Client: A phenylalanine in a loop of the target, a DUF4177 domain-containing protein from an unclassified Hymenobacter, stands out at this site.

The target sequence is: MHFLFCLRPWRTLLMGLLLALGSRPAAAQLLAPSLARSYDFLTVTMVESTAKSLSKLLIAPAFNGRTEIQLDAVAAFSPGSRLDQLRRNNEVLTQSLGELSSAGWELIQVAPATLPTDKDVSVTRYLFRKAKS

The starting 64-residue minibinder is: ESLQQQFSRVFRQYQRAVEEQGEGSPESRRLKREAKRLLRRMIPQAEAEGNEEEAENLRELLAQ

A model of the two together, with the target as the first chain:
Amino acid sequence: MHFLFCLRPWRTLLMGLLLALGSRPAAAQLLAPSLARSYDFLTVTMVESTAKSLSKLLIAPAFNGRTEIQLDAVAAFSPGSRLDQLRRNNEVLTQSLGELSSAGWELIQVAPATLPTDKDVSVTRYLFRKAKS
Amino acid sequence: ESLQQQFSRVFRQYQRAVEEQGEGSPESRRLKREAKRLLRRMIPQAEAEGNEEEAENLRELLAQ
């Protein structure tokens, strides 16, 4: 009983710290931009679908001469193939993230998105920044 | 009801049957066969419309 009460202030402090960190970076960017570095921005949009023509990484602006990278279509009728295709798509994504990181791009946001009319398409957007030299 | 609408309906029924009964269930297998019959009819339609990218997507689905 006594040990559990001693740990409660610590948990409250950690939760408060996490909330403050999450909110303060956004507020600092809005309230004191004068010290912010100038940045370039890049987006990667991962689109996964049962249709091969929609299964792509979309990169804007072009990176290493590419604006699209082909992904595997996610199998509709074969669960074993589906897992292998998802794994290969993750490998392509991870490779692209590594190339971006090596070129100085910092991942700053990952957000899921759903197109209003395409319920069978999974979309995830990755936002990067890079300080201007 | 267009072939696309029929396929979408049957495919959703197939997904539900797999979730509820498993991929090997009699209903799941029947719905997969029905979905593939629709794919076989949709491919020549896509080819006649000049949409070769869609036709190739449909062939890849059919091969599963």

What surrounds that phenylalanine?

Consultant: The target's F77 meets binder residues F7, F11 and Y14 from helix 1, K32, A35 and L39 from helix 2, and the terminal Q64. Nearby, helix 3 reaches the target's A51 and S53. All structures and effects here come from computation, not experiment.

Client: Each step mutates the reference, the best design so far. The binder's A35 lies against the target's F77. What does A35D do to affinity?

Consultant: Predicted affinity stays about the same, so the starting design remains the reference. The variant cannot be placed reliably, so this says little about how an aspartate sits beside the ring.

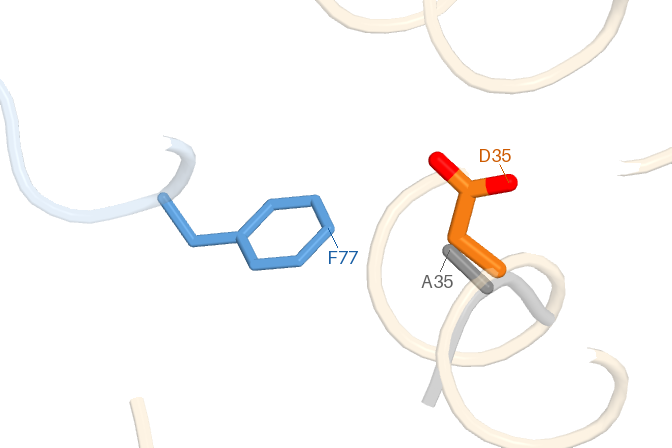
A35D beside the target's F77, with the old side chain gray, the new one orange and target residues blue. Each close-up shows one of several predicted models, with close polar atoms joined by dashes; the discussion ignores those that don't recur across predictions.

Client: The binder's Y14 touches F77, while its N57 touches the target's A51 and hydrogen-bonds to S53. Could Y14W with N57F give a tighter hold?

Consultant: No, the predicted hold is looser, and the pose is uncertain. Both mutations add bulk, and phenylalanine cannot make asparagine's hydrogen bond, but this step cannot separate their effects.

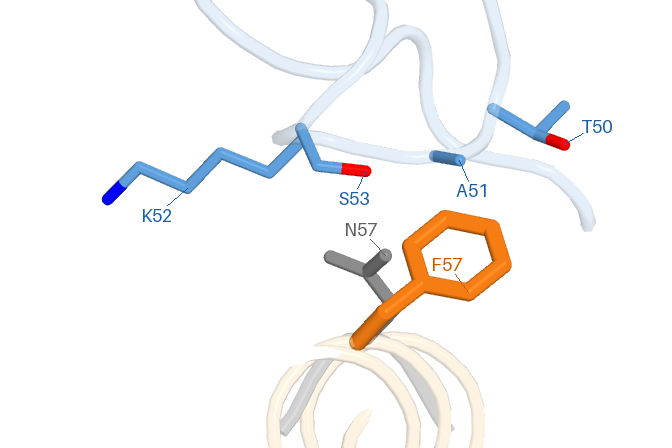
N57F, laid onto the earlier pose, near the target's A51 and S53.

Client: The binder's F11 contacts the target's A76 and F77, and its K32 touches F77 and hydrogen-bonds to that residue's backbone. Do F11Y and K32V tighten or loosen the complex?

Consultant: Neither; the modelled complex is about as strong, and the pair is set aside. Without a dependable pose, I cannot tell whether both are harmless or they offset each other.

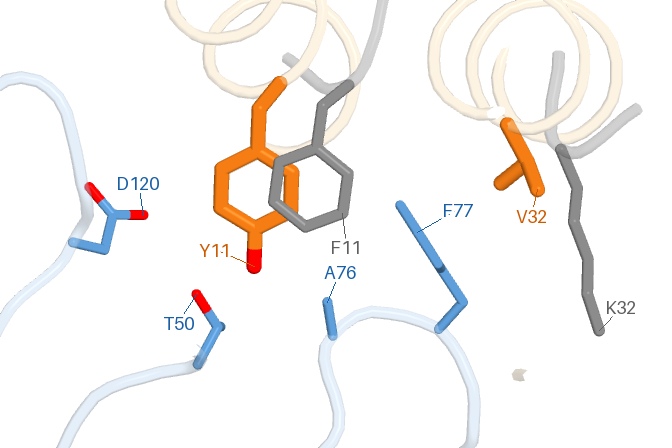
F11Y and K32V with the target's T50, A76 and F77.

Client: The binder's E53 rests against the target's S53. Its Q64 touches A75 and F77 and hydrogen-bonds to the backbone of A76 and F77. Predict the consequence of E53Y with Q64R for target engagement.

Consultant: Engagement is predicted to weaken. No trustworthy pose emerges, though disturbing the glutamine's backbone bonds is one possible cause.

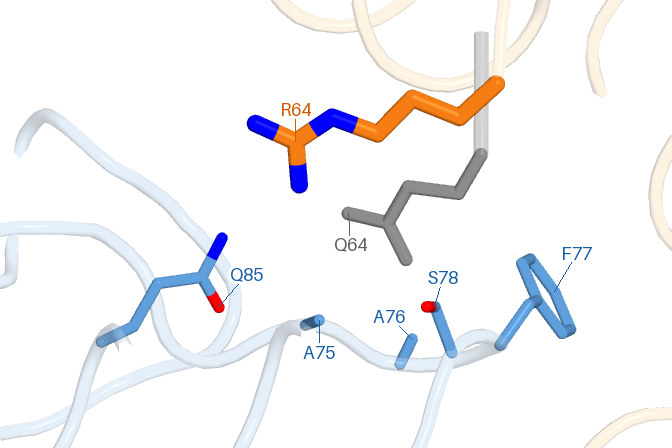
Q64R, laid onto the earlier pose, near the target's A75, A76 and F77.

Client: Take the binder's E53 and N57 together, both contacting the target's S53, with N57 also on A51. What do E53Q and N57W do to affinity?

Consultant: They leave predicted affinity roughly alone, and neither is kept. Q53 only grazes S53, while W57 lies against the target's A51 and K119 without the hydrogen bond to S53. The added contact may compensate for the lost bond.

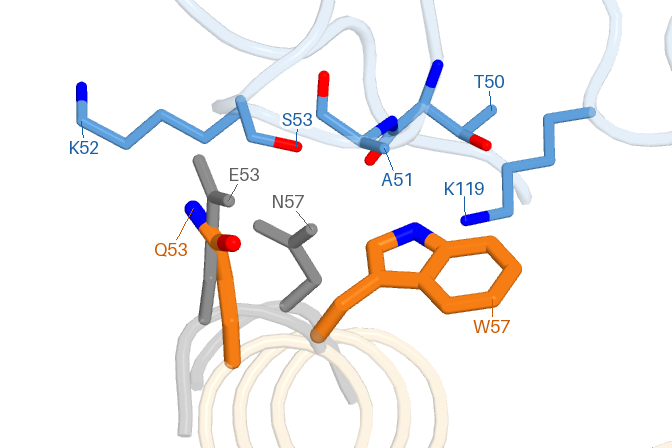
N57W and E53Q near the target's A51, S53 and K119.

Client: Could Y14W alone, replacing a tyrosine that touches the target's F77, give a tighter hold?

Consultant: No, the computed hold is looser, so this mutation could account for the earlier loss alongside N57F. The pose is unreliable, but the larger indole may fit this spot less well than tyrosine.

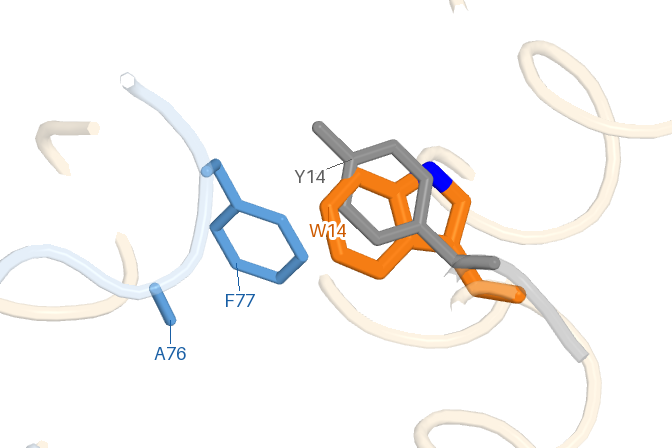
Y14W near the target's A76 and F77.

Client: The binder's L39 contacts F77, and its L61 brushes the target's T50, A76 and F77. Do L39F and L61Y tighten or loosen the complex?

Consultant: They loosen the modelled complex and leave its arrangement uncertain. Aromatic rings in place of leucines might crowd the space around F77, though neither mutation can be singled out.

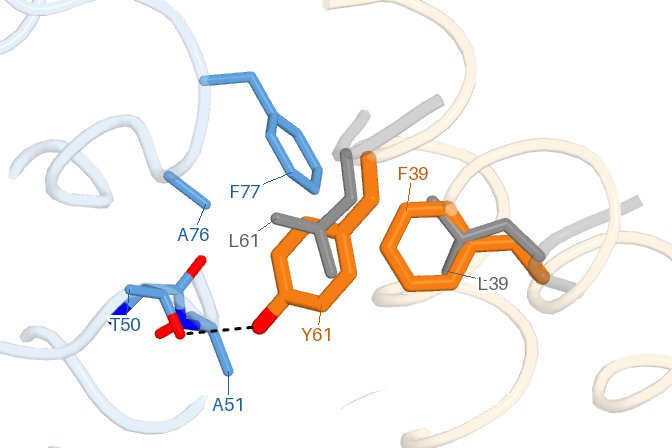
L61Y and L39F around the target's T50, A76 and F77.

Client: Predict the consequence of Q64R by itself, replacing the glutamine that bonds to the backbone of the target's A76 and F77.

Consultant: Weaker engagement is expected, even without E53Y. The pose is again unresolved. Glutamine's amide both donates and accepts hydrogen bonds, whereas arginine's longer side chain only donates, which may suit this loop less well.

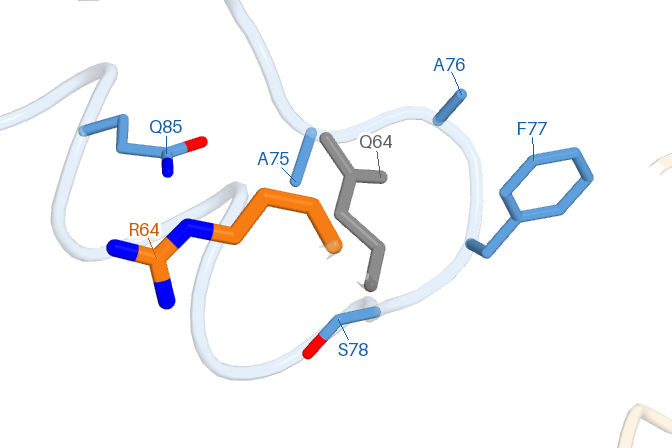
Q64R alone, laid onto the earlier pose, beside the target's A76, F77 and S78.

Client: The binder's K32 touches F77 and bonds to its backbone, while L58 has no consistent target contact. What do K32V and L58Q do to affinity?

Consultant: They raise predicted affinity, and this becomes the reference. V32 still touches F77 without the hydrogen bond, and Q58 stays off the target. The binder's E23 gains a salt bridge to the target's R82, while F7 largely loses touch with F77. Valine may offer the ring a compact nonpolar wall, but K32V with F11Y made little difference, so the credit belongs to the pair.

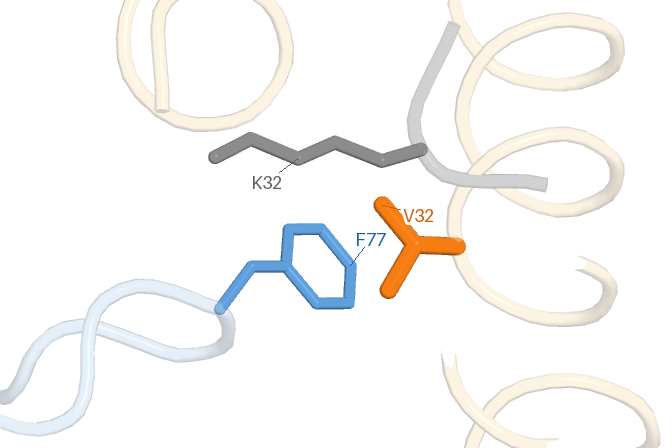
K32V beside the target's F77.

Client: Could A35I, at the alanine facing the target's F77, give a tighter hold?

Consultant: No, a looser hold is predicted. I35 still touches F77, but the binder shifts, bringing its L61 onto F77 and its E53 into a hydrogen bond with S53. Despite those additions, the branched side chain probably takes up room the ring needs.

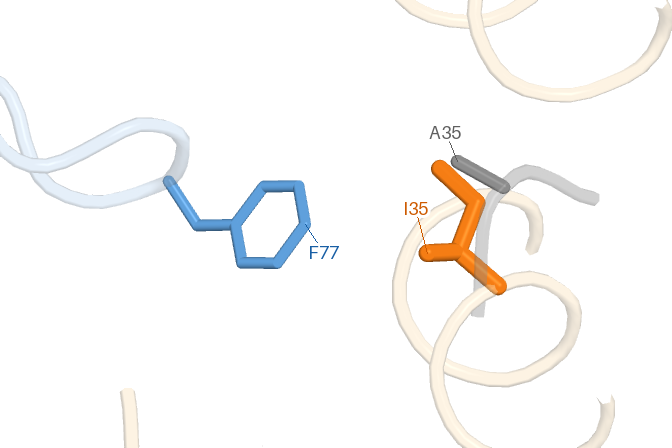
A35I beside the target's F77.

Client: The binder's V32 touches F77, and N57 still contacts A51 and bonds to S53. Do V32M and N57I tighten or loosen the complex?

Consultant: They loosen the modelled complex greatly, leaving no credible pose. The cause is unclear: the long lysine was workable at position 32, and N57W gave up the same hydrogen bond without an overall loss.

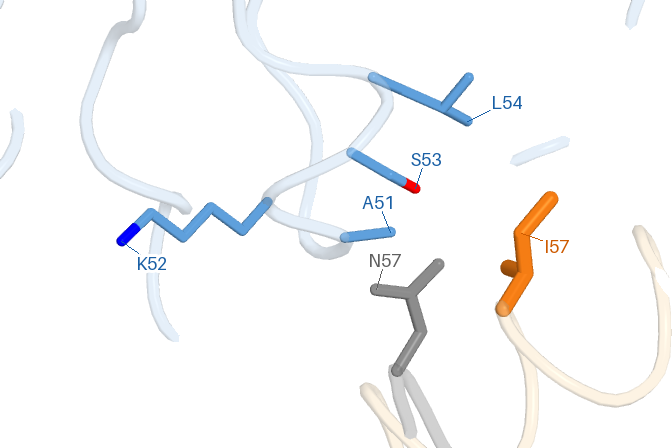
N57I near the target's A51, K52 and S53.

Client: The binder's F7 now only skims F77, while Q64 retains its bonds to the target loop's backbone. Predict the consequence of F7I with Q64L.

Consultant: Much weaker engagement is predicted, with no settled pose. Leucine's side chain cannot hydrogen-bond, which fits a need for glutamine at position 64, but removing the F7 ring may contribute too.

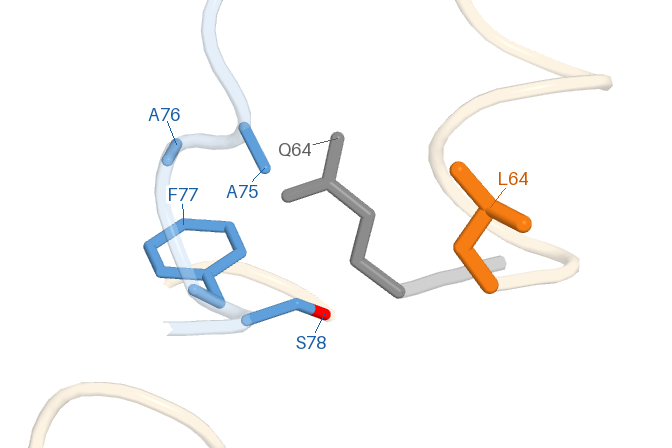
Q64L, laid onto the earlier pose, near the target's A75, A76 and F77.

Client: The binder's E60, in helix 3, has no lasting contact with the target. What does E60R do to affinity?

Consultant: It raises predicted affinity and joins the reference. R60 makes no lasting contact either, but the pose shifts. The binder's Q4 now hydrogen-bonds to the target's T50 and touches A51, and F7 reaches T50. Meanwhile E53 leaves S53, N57 leaves A51, and Q64 leaves A75. The charge reversal may act indirectly by favoring this seating; the contacts don't show how.

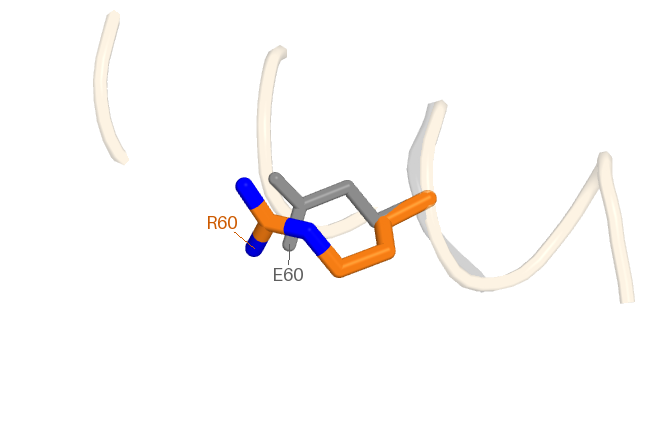
E60R, with the old binder laid onto the new pose and no target residue close enough to draw.

Client: In this pose, the binder's E54 touches the target's A51 and K52, and hydrogen-bonds to the backbone of K52 and S53 and to the S53 side chain. Could E54I give a tighter hold?

Consultant: No, the computed hold is far looser. I54 has no stable target contact, and the binder moves. Q64 regains A75 and a bond to A76's backbone, but Q4 loses T50 and A51, and F7 loses T50. The carboxylate probably anchors this pose by accepting hydrogen bonds at the start of a target helix, which isoleucine cannot do.

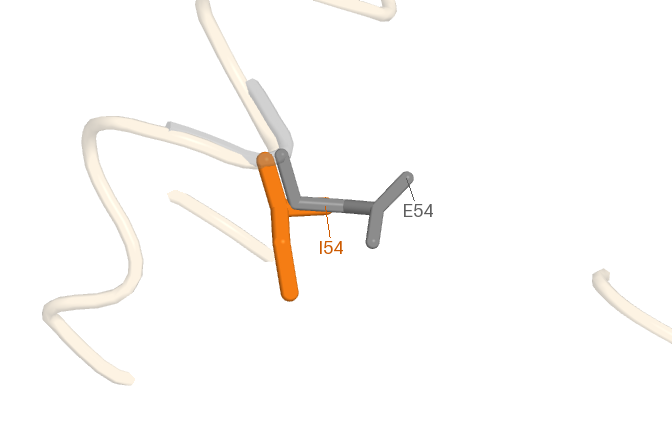
E54I, with the old binder laid onto the new pose and no target residue within drawing range.

Client: The binder's A35 still faces the target's F77. Does A35Y tighten or loosen the complex?

Consultant: It loosens the modelled complex sharply, and no clear pose remains. Size is the likeliest explanation: the smallish aspartate changed little, isoleucine hurt, and tyrosine hurts more, although each was compared with a different reference.

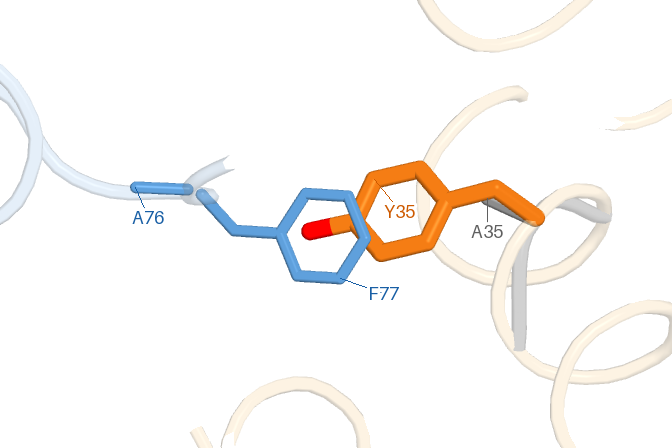
A35Y, laid onto the earlier pose, near the target's A76 and F77.

Client: The binder's F11 now touches the target's T50, A75 and F77, while Q15 makes no regular contact. Predict the consequence of F11Y with Q15I.

Consultant: Stronger engagement is predicted, and both mutations enter the reference. Y11 keeps those contacts and adds a hydrogen bond to A76's backbone, while I15 settles against the target's R82. The hydroxyl plausibly satisfies a polar backbone group, and isoleucine may suit arginine's hydrocarbon stem. Neither is isolated, and F11Y brought no gain with K32V in the starting design.

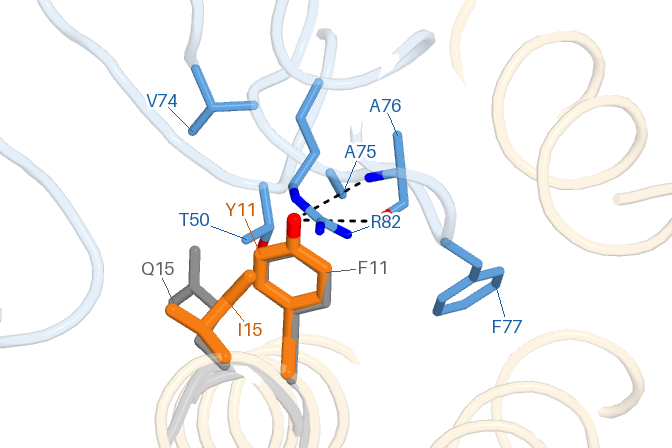
F11Y and Q15I with the target's T50, A75, A76, F77 and R82.

Client: The binder's Y14 now touches F77 and hydrogen-bonds to both its backbone and R82. What does Y14W do to affinity here?

Consultant: It reduces predicted affinity. W14 lies against the target's A76, F77 and S78 but makes neither hydrogen bond. Elsewhere, the binder's Y11 and L61 gain contact with A76 and R60 bonds to A75's backbone, but F7 loses A75 and F77, and the E23 salt bridge to R82 breaks. Tyrosine's size and hydroxyl seem more valuable than a broader ring.

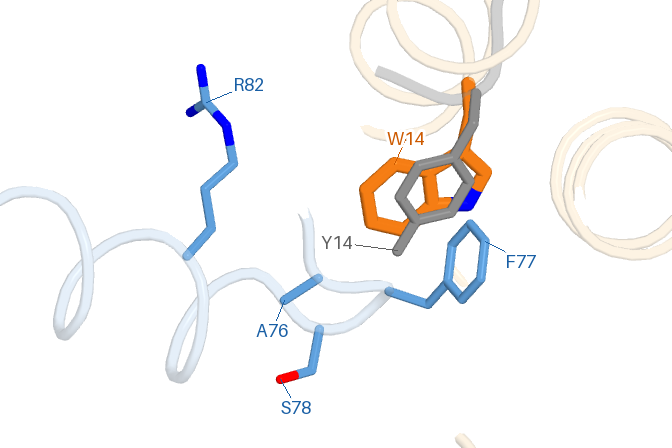
Y14W among the target's A76, F77, S78 and R82.

Client: Could Y14W with E53Q give a tighter hold? Y14 has those same bonds to F77 and R82, and the binder's E53 only grazes the target's K52 and Q70.

Consultant: No, the predicted hold is looser. Q53 now rests against K52, but W14 sits as before, without tyrosine's hydrogen bonds, and the E23 salt bridge is again lost. E53Q apparently cannot make up for the tryptophan.

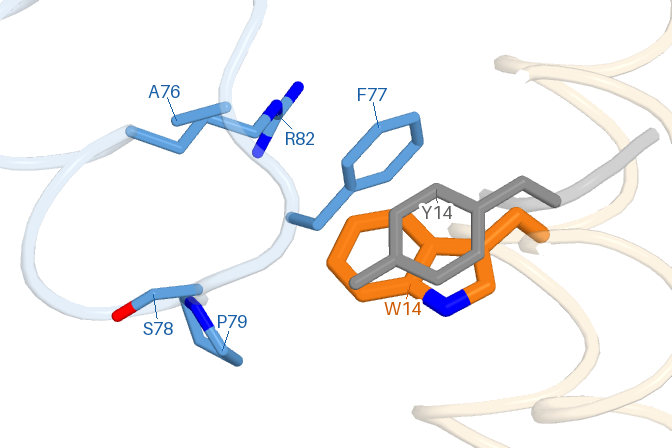
Y14W near the target's F77, S78, P79 and R82.

Client: Which design comes out best overall?

Consultant: The one carrying F11Y, Q15I, K32V, L58Q and E60R. It is predicted to bind far better than the start, with a confidently modelled interface.

Its sequence is: ESLQQQFSRVYRQYIRAVEEQGEGSPESRRLVREAKRLLRRMIPQAEAEGNEEEAENQRRLLAQ

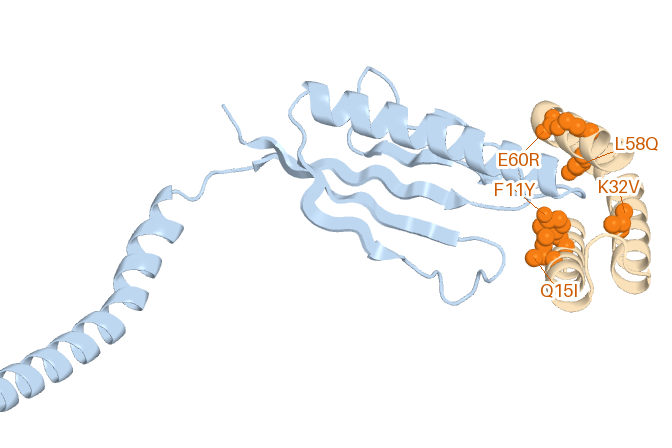
The final complex, with the target pale blue, the binder pale orange and side chains that differ from the start as orange spheres.

Client: What does this target want from a binder?

Consultant: The predictions favor a close-fitting, largely nonpolar pocket for the target's F77, lined by the binder's F7, Y11, Y14, V32, A35, K36, L39 and L61. Position 35 does best small, and a compact valine works at 32. Around the pocket, they favor hydrogen bonds to the target loop's backbone, from tyrosines at 11 and 14 and glutamine at 64.

On one flank, the target's R82 takes a salt bridge from the binder's E23, a hydrogen bond from Y14 and nonpolar contact from I15. On the other, the binder's E54 bonds to the target's K52 and S53, Q4 and S8 bond to T50, and R12 pairs with D120, though those last three binder positions were never varied. Arginine at 60 is favored without direct contact.

The predictions argue against bulk at 35, tryptophan at 14, arginine at 64 and trading the carboxylate at 54 for a nonpolar side chain. Leucine at 64 and aromatics at 39 and 61 are also suspect, though they were tried only in pairs.